# Nanobody design against a bacterial SnoaL-like domain-containing protein

Target, a bacterial SnoaL-like domain-containing protein: MPNPESDRIAIRALIENWALWRDAGDWERFATVWHPVDGWMSATWFQGPAAEFIEQSRRGFDAGVSILHFLGGHTADVVGDRAVAQTKMTISQRASVDGVEVDVTCTGRFYDFLGRHGDSWTIVRRQPIYEKDRLDVVDPSTTLELDADLLRRFPTGYRHLGYLQTKAGFTVKPGLPGLKGEAVERLYQEGEKWLAGSQTAGDPR

Starting nanobody, numbered sequentially along the chain: QVQLVESGGALVQPGGSLRLSCAASGFTISKYTLRWYRQAPGKEREWVAGMVKSRDVTSYEDSVKGRFTISRDDARNTVYLQMNSLKPEDTAVYYCNVVDNTQYWGQGTQVTVSS

Co-folded model of the target and the binder:
Amino acid sequence: MPNPESDRIAIRALIENWALWRDAGDWERFATVWHPVDGWMSATWFQGPAAEFIEQSRRGFDAGVSILHFLGGHTADVVGDRAVAQTKMTISQRASVDGVEVDVTCTGRFYDFLGRHGDSWTIVRRQPIYEKDRLDVVDPSTTLELDADLLRRFPTGYRHLGYLQTKAGFTVKPGLPGLKGEAVERLYQEGEKWLAGSQTAGDPR
Amino acid sequence: QVQLVESGGALVQPGGSLRLSCAASGFTISKYTLRWYRQAPGKEREWVAGMVKSRDVTSYEDSVKGRFTISRDDARNTVYLQMNSLKPEDTAVYYCNVVDNTQYWGQGTQVTVSS
């Protein structure tokens, strides 16, 4: 008989594998963390099926996109074949902006909708919650002026990450969940519906 | 041995009310997640409402929110669905579902909303 503690251990391992395999470019193993049919990713620069997210991530990695993920505290609520997990995380992305090398550090949570596929837990939907970020120049003897109009396009939780990614040629979605507000409260309600039996892991638009 | 039996389905007019019951035997429902689903002719079974005991939360599909109420009576080992302001699109077979490490389903009860 499975029990909630063994499920929580398996879910934590799945989420740690996600970060390590993606950051290492182990795309074959990275594919296994996602539900093979229903997997969905809602990042700043991508919203769509996991299979397409994996391919776009591979292309970025091969082209030299420098992004790392660090994980912290974790909690999961398990109900039968479904779970909702939250994992503290930091996204660290390095890129060049106007000829200046920068690091952006964005801290928040992964909010994960999980379901079983066979005997294994899989990610059905991931929605990061972006709580705060900052941009630092890598060489402290240099300075960089930022375009204030571009910064204002994005919520405070990922303002600099969105800036960096836009300058790098990505289309960045506005209005994603932050520490407070309607977007994150809707996400919490979708998580409760998922545990309660909803047919889908919410509306990821 | 384990059994869920739904009852209370009927023919009602639009705007009417019904209360569905789901009596459990062979186990106690007090620690379980309780759900209602429905299936209209020619459509997939869809979730209606759920009560997640471990989080002390109830949730509803958007089209029934404010009209339907899931509840339970632990002494009678029974889960309920109170359905108010019924509409023709609520016509379906309604199923009770109880979840722990496995799932249990009832046989269903027919609700028809028609003038």

Every structure and every verdict on binding here comes from computation, not measurement.

## CDR2 and CDR3

Q: What does T58G, in CDR2, do to the starting nanobody?

A: Predicted affinity increases, and this mutant becomes the best design so far. Neither threonine nor glycine holds a contact here, so the effect is probably indirect, perhaps through a more flexible backbone. Elsewhere, binder Asp100 gains a backbone-to-backbone hydrogen bond with target Gly80, and binder Asn101 settles against target Pro4. In exchange, binder Tyr37 loses its hydrogen bond to target Gly197, binder Arg55 its salt bridge to target Asp77, and binder Val57 its contact with target Glu192.

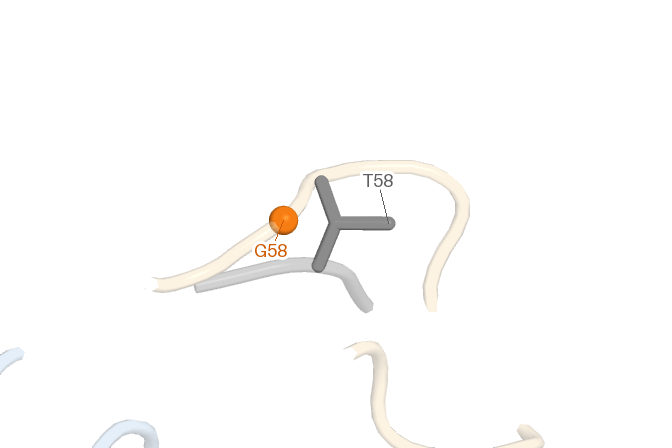
T58G, with the old side chain in gray and the new in orange; target residues, otherwise blue, are too distant to appear. In every panel, a dashed line is a polar contact in that particular model; only those that persist from model to model count as bonds in the text.

Q: How does the CDR2 pair G50R+R55Q fare?

A: It is a far poorer predicted binder and is dropped. Binder Gly50 just grazes target Ala196, where a long arginine may not fit. Binder Arg55 forms a salt bridge with target Glu192, which neutral glutamine cannot reproduce. The mutant has no reliably modelled position on the target, and either swap could be responsible.

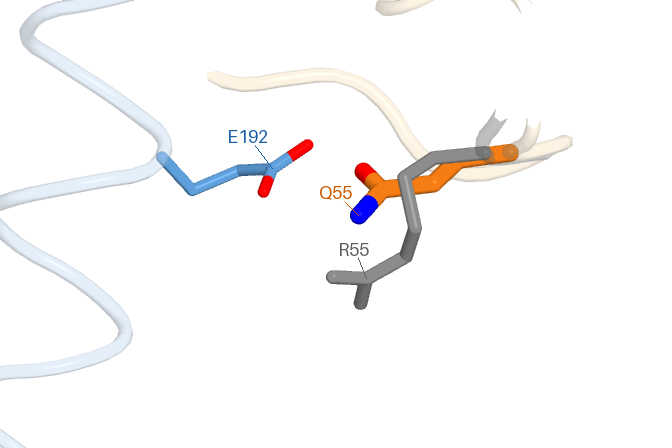
R55Q, overlaid on the earlier design's pose, beside target Glu192.

Q: What follows from G50L+N101D, spanning CDR2 and CDR3?

A: Predicted affinity decreases sharply, and neither swap is kept. Leucine may crowd target Ala196, while aspartate puts a charge where neutral binder Asn101 rests on nonpolar target Pro4. With no dependable complex to inspect, both explanations are inferences.

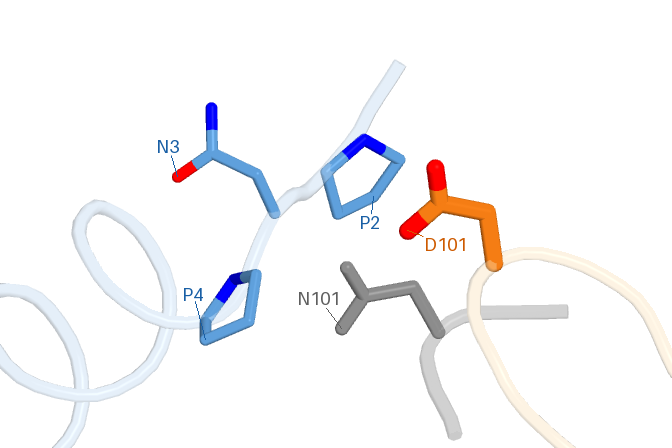
N101D, superimposed on the earlier pose, near target Pro2, Asn3 and Pro4.

Q: Does the CDR3 swap V99A change the prediction?

A: Yes, the mutant comes out far behind, so valine stays. Binder Val99 lies against Val79, on a target strand, and with alanine the prediction finds no convincing arrangement. This lone swap removes just two methyl groups, which suggests that this small hydrophobic contact, or the support valine gives CDR3, matters considerably.

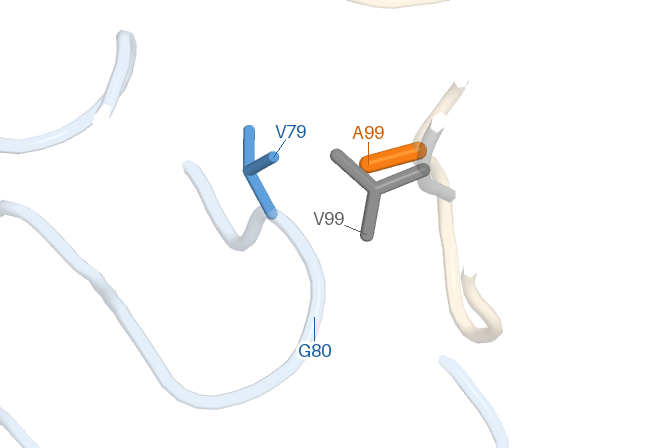
V99A with target Val79 and Gly80.

## CDR1 and its neighboring loops

Q: What happens with R35K in CDR1?

A: The swap is predicted to diminish binding greatly and is rejected. Binder Arg35 lies against target Ala196 and Gly197 and hydrogen-bonds to the backbone of target Leu195 and Ala196, at the end of a helix. Lysine keeps the packing, and likewise sits near the positive target Arg82, but loses the hydrogen bonds. Arginine's broad guanidinium group probably reaches the exposed backbone carbonyls better than lysine's single amine.

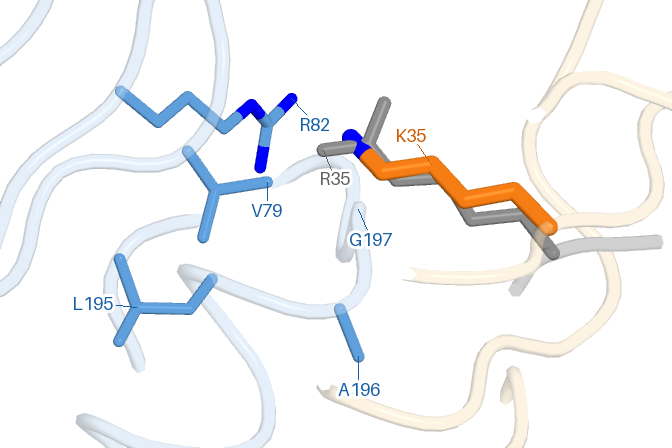
R35K among target Val79, Arg82, Leu195, Ala196 and Gly197.

Q: Where does T33W+G50L+D100G+N101L, touching all three CDRs, land?

A: Far behind the best design so far in the prediction, so it is set aside. Tryptophan may be too bulky where binder Thr33 meets target Val79, and glycine at 100 may loosen the backbone that bonds to target Gly80. The leucines replace binder residues beside target Ala196 and Pro4. No credible complex emerges, and the effects cannot be separated.

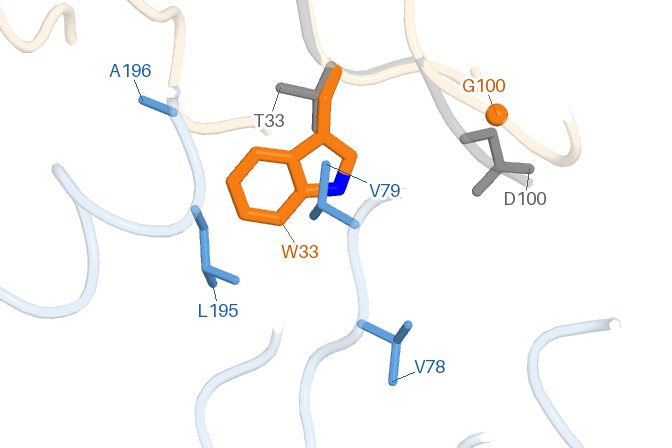
T33W and D100G, placed on the earlier pose, with target Val78, Val79, Leu195 and Ala196.

Q: How does V52H+D100M compare?

A: It is a much poorer predicted binder and goes no further. In CDR2, binder Val52 nestles against target Leu195 and Ala196, a nonpolar patch that may suit the larger, more polar histidine badly. Methionine could in principle keep the backbone bond from binder position 100 to target Gly80, but the mutant's placement is too uncertain to tell.

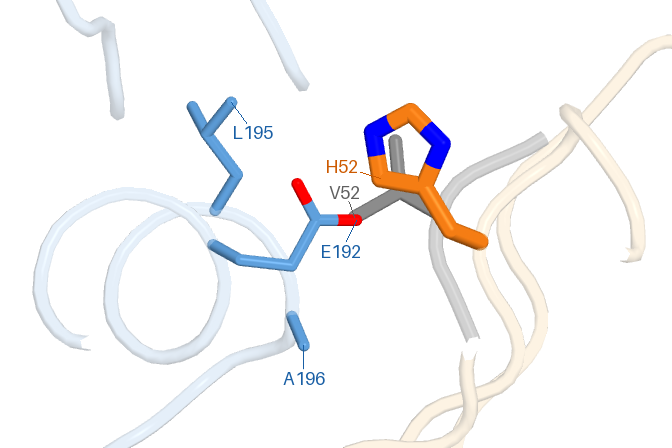
V52H, overlaid on the earlier pose, facing target Glu192, Leu195 and Ala196.

## CDR3 at the target's N-terminus, and the central patch

Q: What is the effect of N101Y+T102D in CDR3?

A: The pair is predicted to boost binding and joins T58G in the best design so far. Binder Asn101 touches only target Pro4, whereas Tyr101 covers target Asn3 as well. Aromatic rings often stack well on proline, making tyrosine a plausible contributor. Binder position 102 has no lasting contact before or after, but neither swap is tested alone.

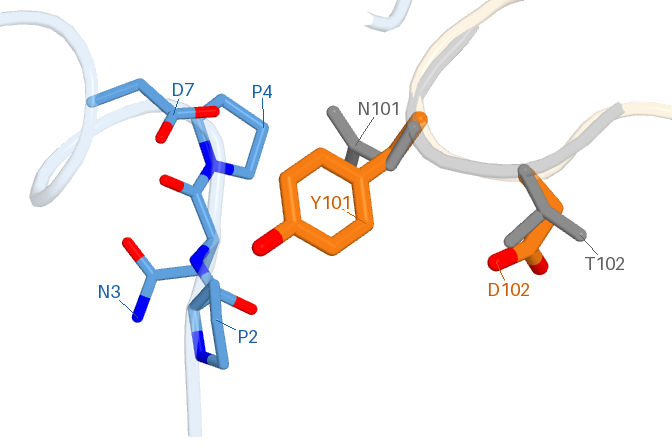
N101Y and T102D with target Pro2, Asn3, Pro4 and Asp7.

Q: What comes of T33S+G50S+D100W+Y101R?

A: Predicted affinity decreases steeply, and the mutant is discarded. Serine at 33 removes a methyl group beside target Val79, while serine at 50 adds bulk beside target Ala196. Tryptophan may disturb the loop near target Gly80, and arginine gives up the ring lying on target Asn3 and Pro4. Any of these could contribute, as no trustworthy structure results.

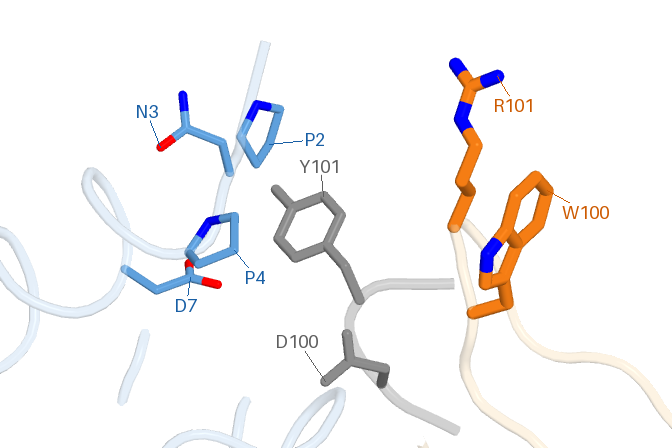
Y101R and D100W, superimposed on the earlier pose, near target Pro2, Asn3, Pro4 and Asp7.

Q: How does the prediction respond to R35L+V52T?

A: This mutant comes out far behind and is not kept. Leucine cannot make the side-chain hydrogen bonds that binder Arg35 offers target Leu195 and Ala196. Threonine resembles binder Val52 in shape but brings a hydroxyl to the same nonpolar residues. Both swaps may weaken the hold on this helix end, though the new contacts cannot be modelled reliably.

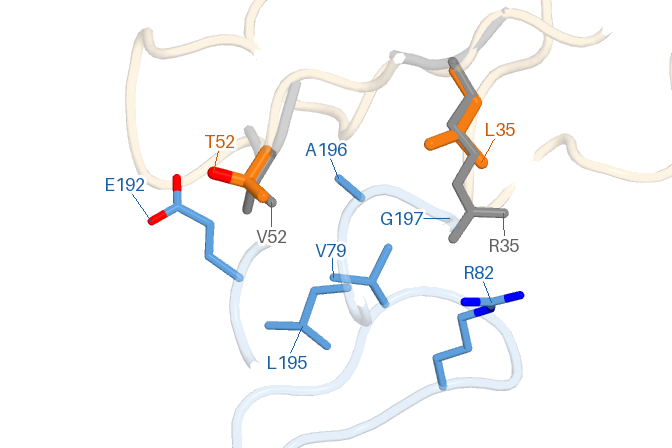
R35L and V52T, set on the earlier pose, with target Val79, Arg82, Glu192, Leu195, Ala196 and Gly197.

## The rim and center of the interface

Q: What does D56T do in CDR2?

A: Predicted affinity is about the same, so the best design so far stands. Neither aspartate nor threonine at binder position 56 consistently reaches the target, which probably explains why removing the charge matters little.

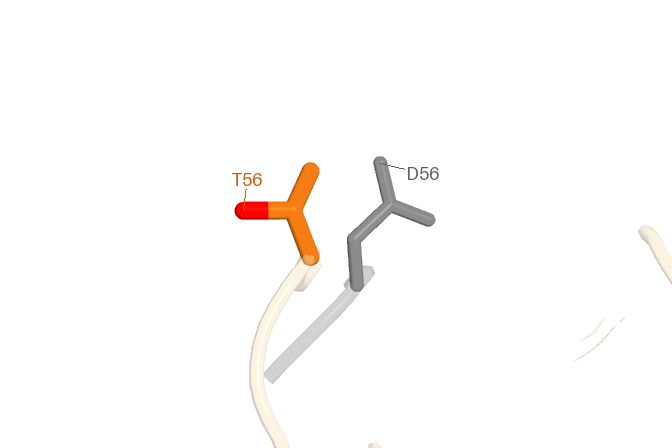
D56T, with no target residue near enough to draw.

Q: What is the result of T33G+G50D+D100Y+Y101H?

A: The set is predicted to diminish binding severely and is left behind. Glycine removes the binder side chain touching target Val79, and aspartate may bury a charge beside target Ala196. Tyrosine adds bulk near target Gly80, while histidine offers target Asn3 and Pro4 a smaller ring. Without a settled binding mode, the cause remains open.

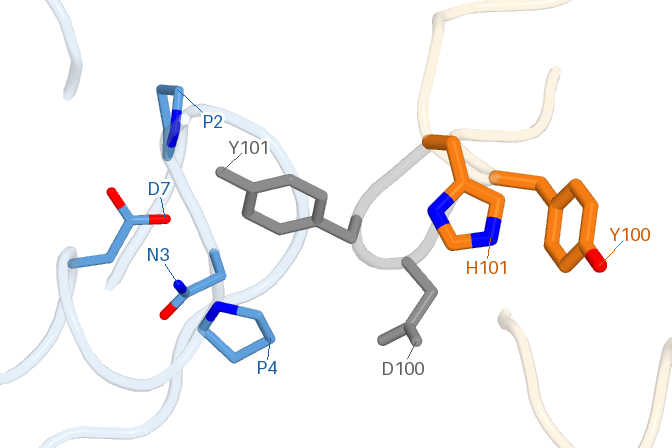
Y101H and D100Y, overlaid on the earlier pose, beside target Pro2, Asn3, Pro4 and Asp7.

Q: How does S54G+D56T+D100N+Q103E, across CDR2 and CDR3, perform?

A: It is a better predicted binder, and all four swaps carry forward. Binder positions 54, 56 and 103 have no persistent target contact before or after, and Asn100 only brushes target Gly80, without the earlier backbone bond. Elsewhere, binder Trp47 gains a backbone hydrogen bond to target Gln199, and binder Arg55 recovers its salt bridge to target Asp77. The loops may have shifted favorably, but contacts at the swapped sites do not explain the gain, and no single swap can claim it.

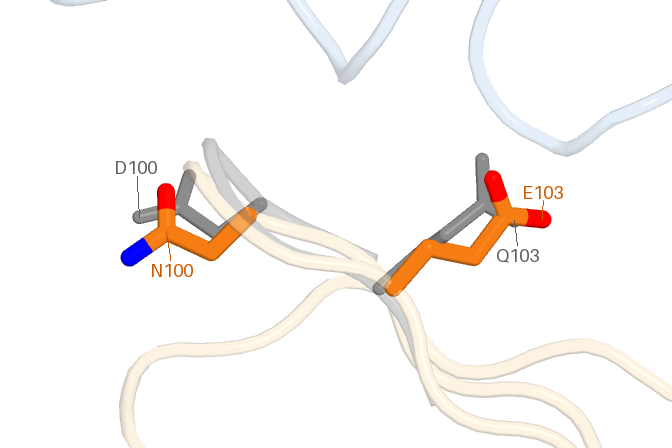
D100N and Q103E, with no target residue within drawing range.

Q: What about M51V+V52K+V99Q+Y101F?

A: Predicted affinity decreases greatly, so none is adopted. Binder Met51 only skims target Ala196, but lysine at 52 brings a charge to target Leu195 and Ala196. Glutamine makes binder position 99 polar, though it now touches target Val79 and Gly80 only lightly. Phenylalanine retains a ring for target Asn3 and Pro4. Losing the two nonpolar valines is a plausible cause, with no firm structure to confirm it.

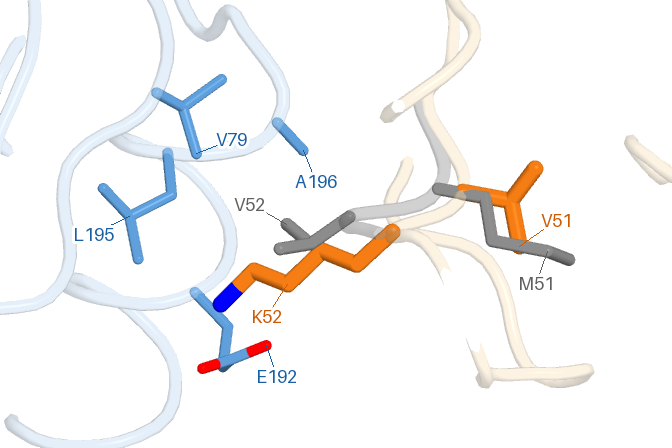
V52K and M51V, placed on the earlier pose, with target Val79, Glu192, Leu195 and Ala196.

Q: Where does the CDR1 pair T33F+R35K come out?

A: Far behind in the prediction, and it is not retained. Phenylalanine may overfill the space where binder Thr33 meets target Val79, and lysine replaces the arginine lying against target Ala196. The mutant cannot be placed with confidence. R35K alone is very costly in an earlier design, so this says little about T33F itself.

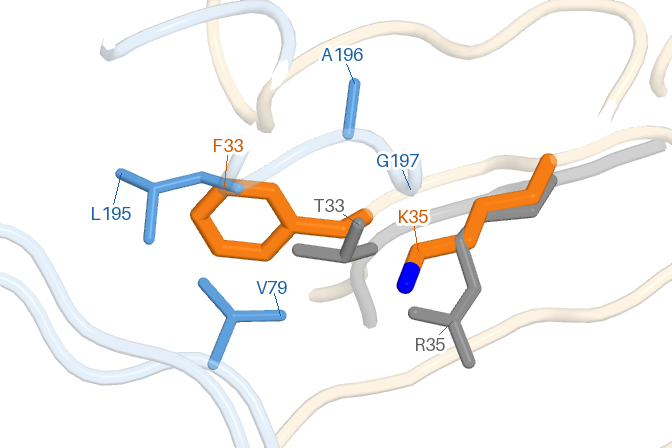
R35K and T33F with target Val79, Leu195, Ala196 and Gly197.

## The whole interface

The best design overall carries S54G+D56T+T58G+D100N+N101Y+T102D+Q103E. It is a far better predicted binder than the start, with moderate confidence in its modelled interface.

Final sequence: QVQLVESGGALVQPGGSLRLSCAASGFTISKYTLRWYRQAPGKEREWVAGMVKGRTVGSYEDSVKGRFTISRDDARNTVYLQMNSLKPEDTAVYYCNVVNYDEYWGQGTQVTVSS

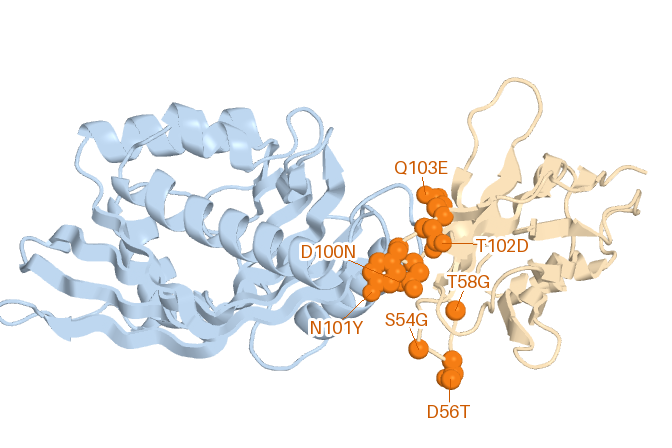
The final complex, with the target pale blue, the binder pale orange and side chains that differ from the start as orange spheres.

The predictions favor a binder that grips the target's helix end and following loop, from Glu192 to Gln199. The binder's broad framework Trp47 spreads across this stretch, with compact, nonpolar Val52 against target Leu195 and Ala196. Binder position 35 favors arginine over lysine, although its backbone hydrogen bonds are absent from the final model and may not be the whole reason. Complementary charges pair binder Arg55 with target Asp77 and Glu192, and binder Asp62 with target Lys193, which binder Ser59 also touches.

Near target Val79, the favored designs keep small, branched binder Thr33 and Val99, and an aromatic Tyr101 covers target Asn3 and Pro4. The predictions argue most directly against V99A and R35K. With less certainty, because the swaps come in groups, they discourage replacing binder Thr33, adding any side chain at Gly50, or making Val52 polar. They favor preserving this center and varying the loop positions around it.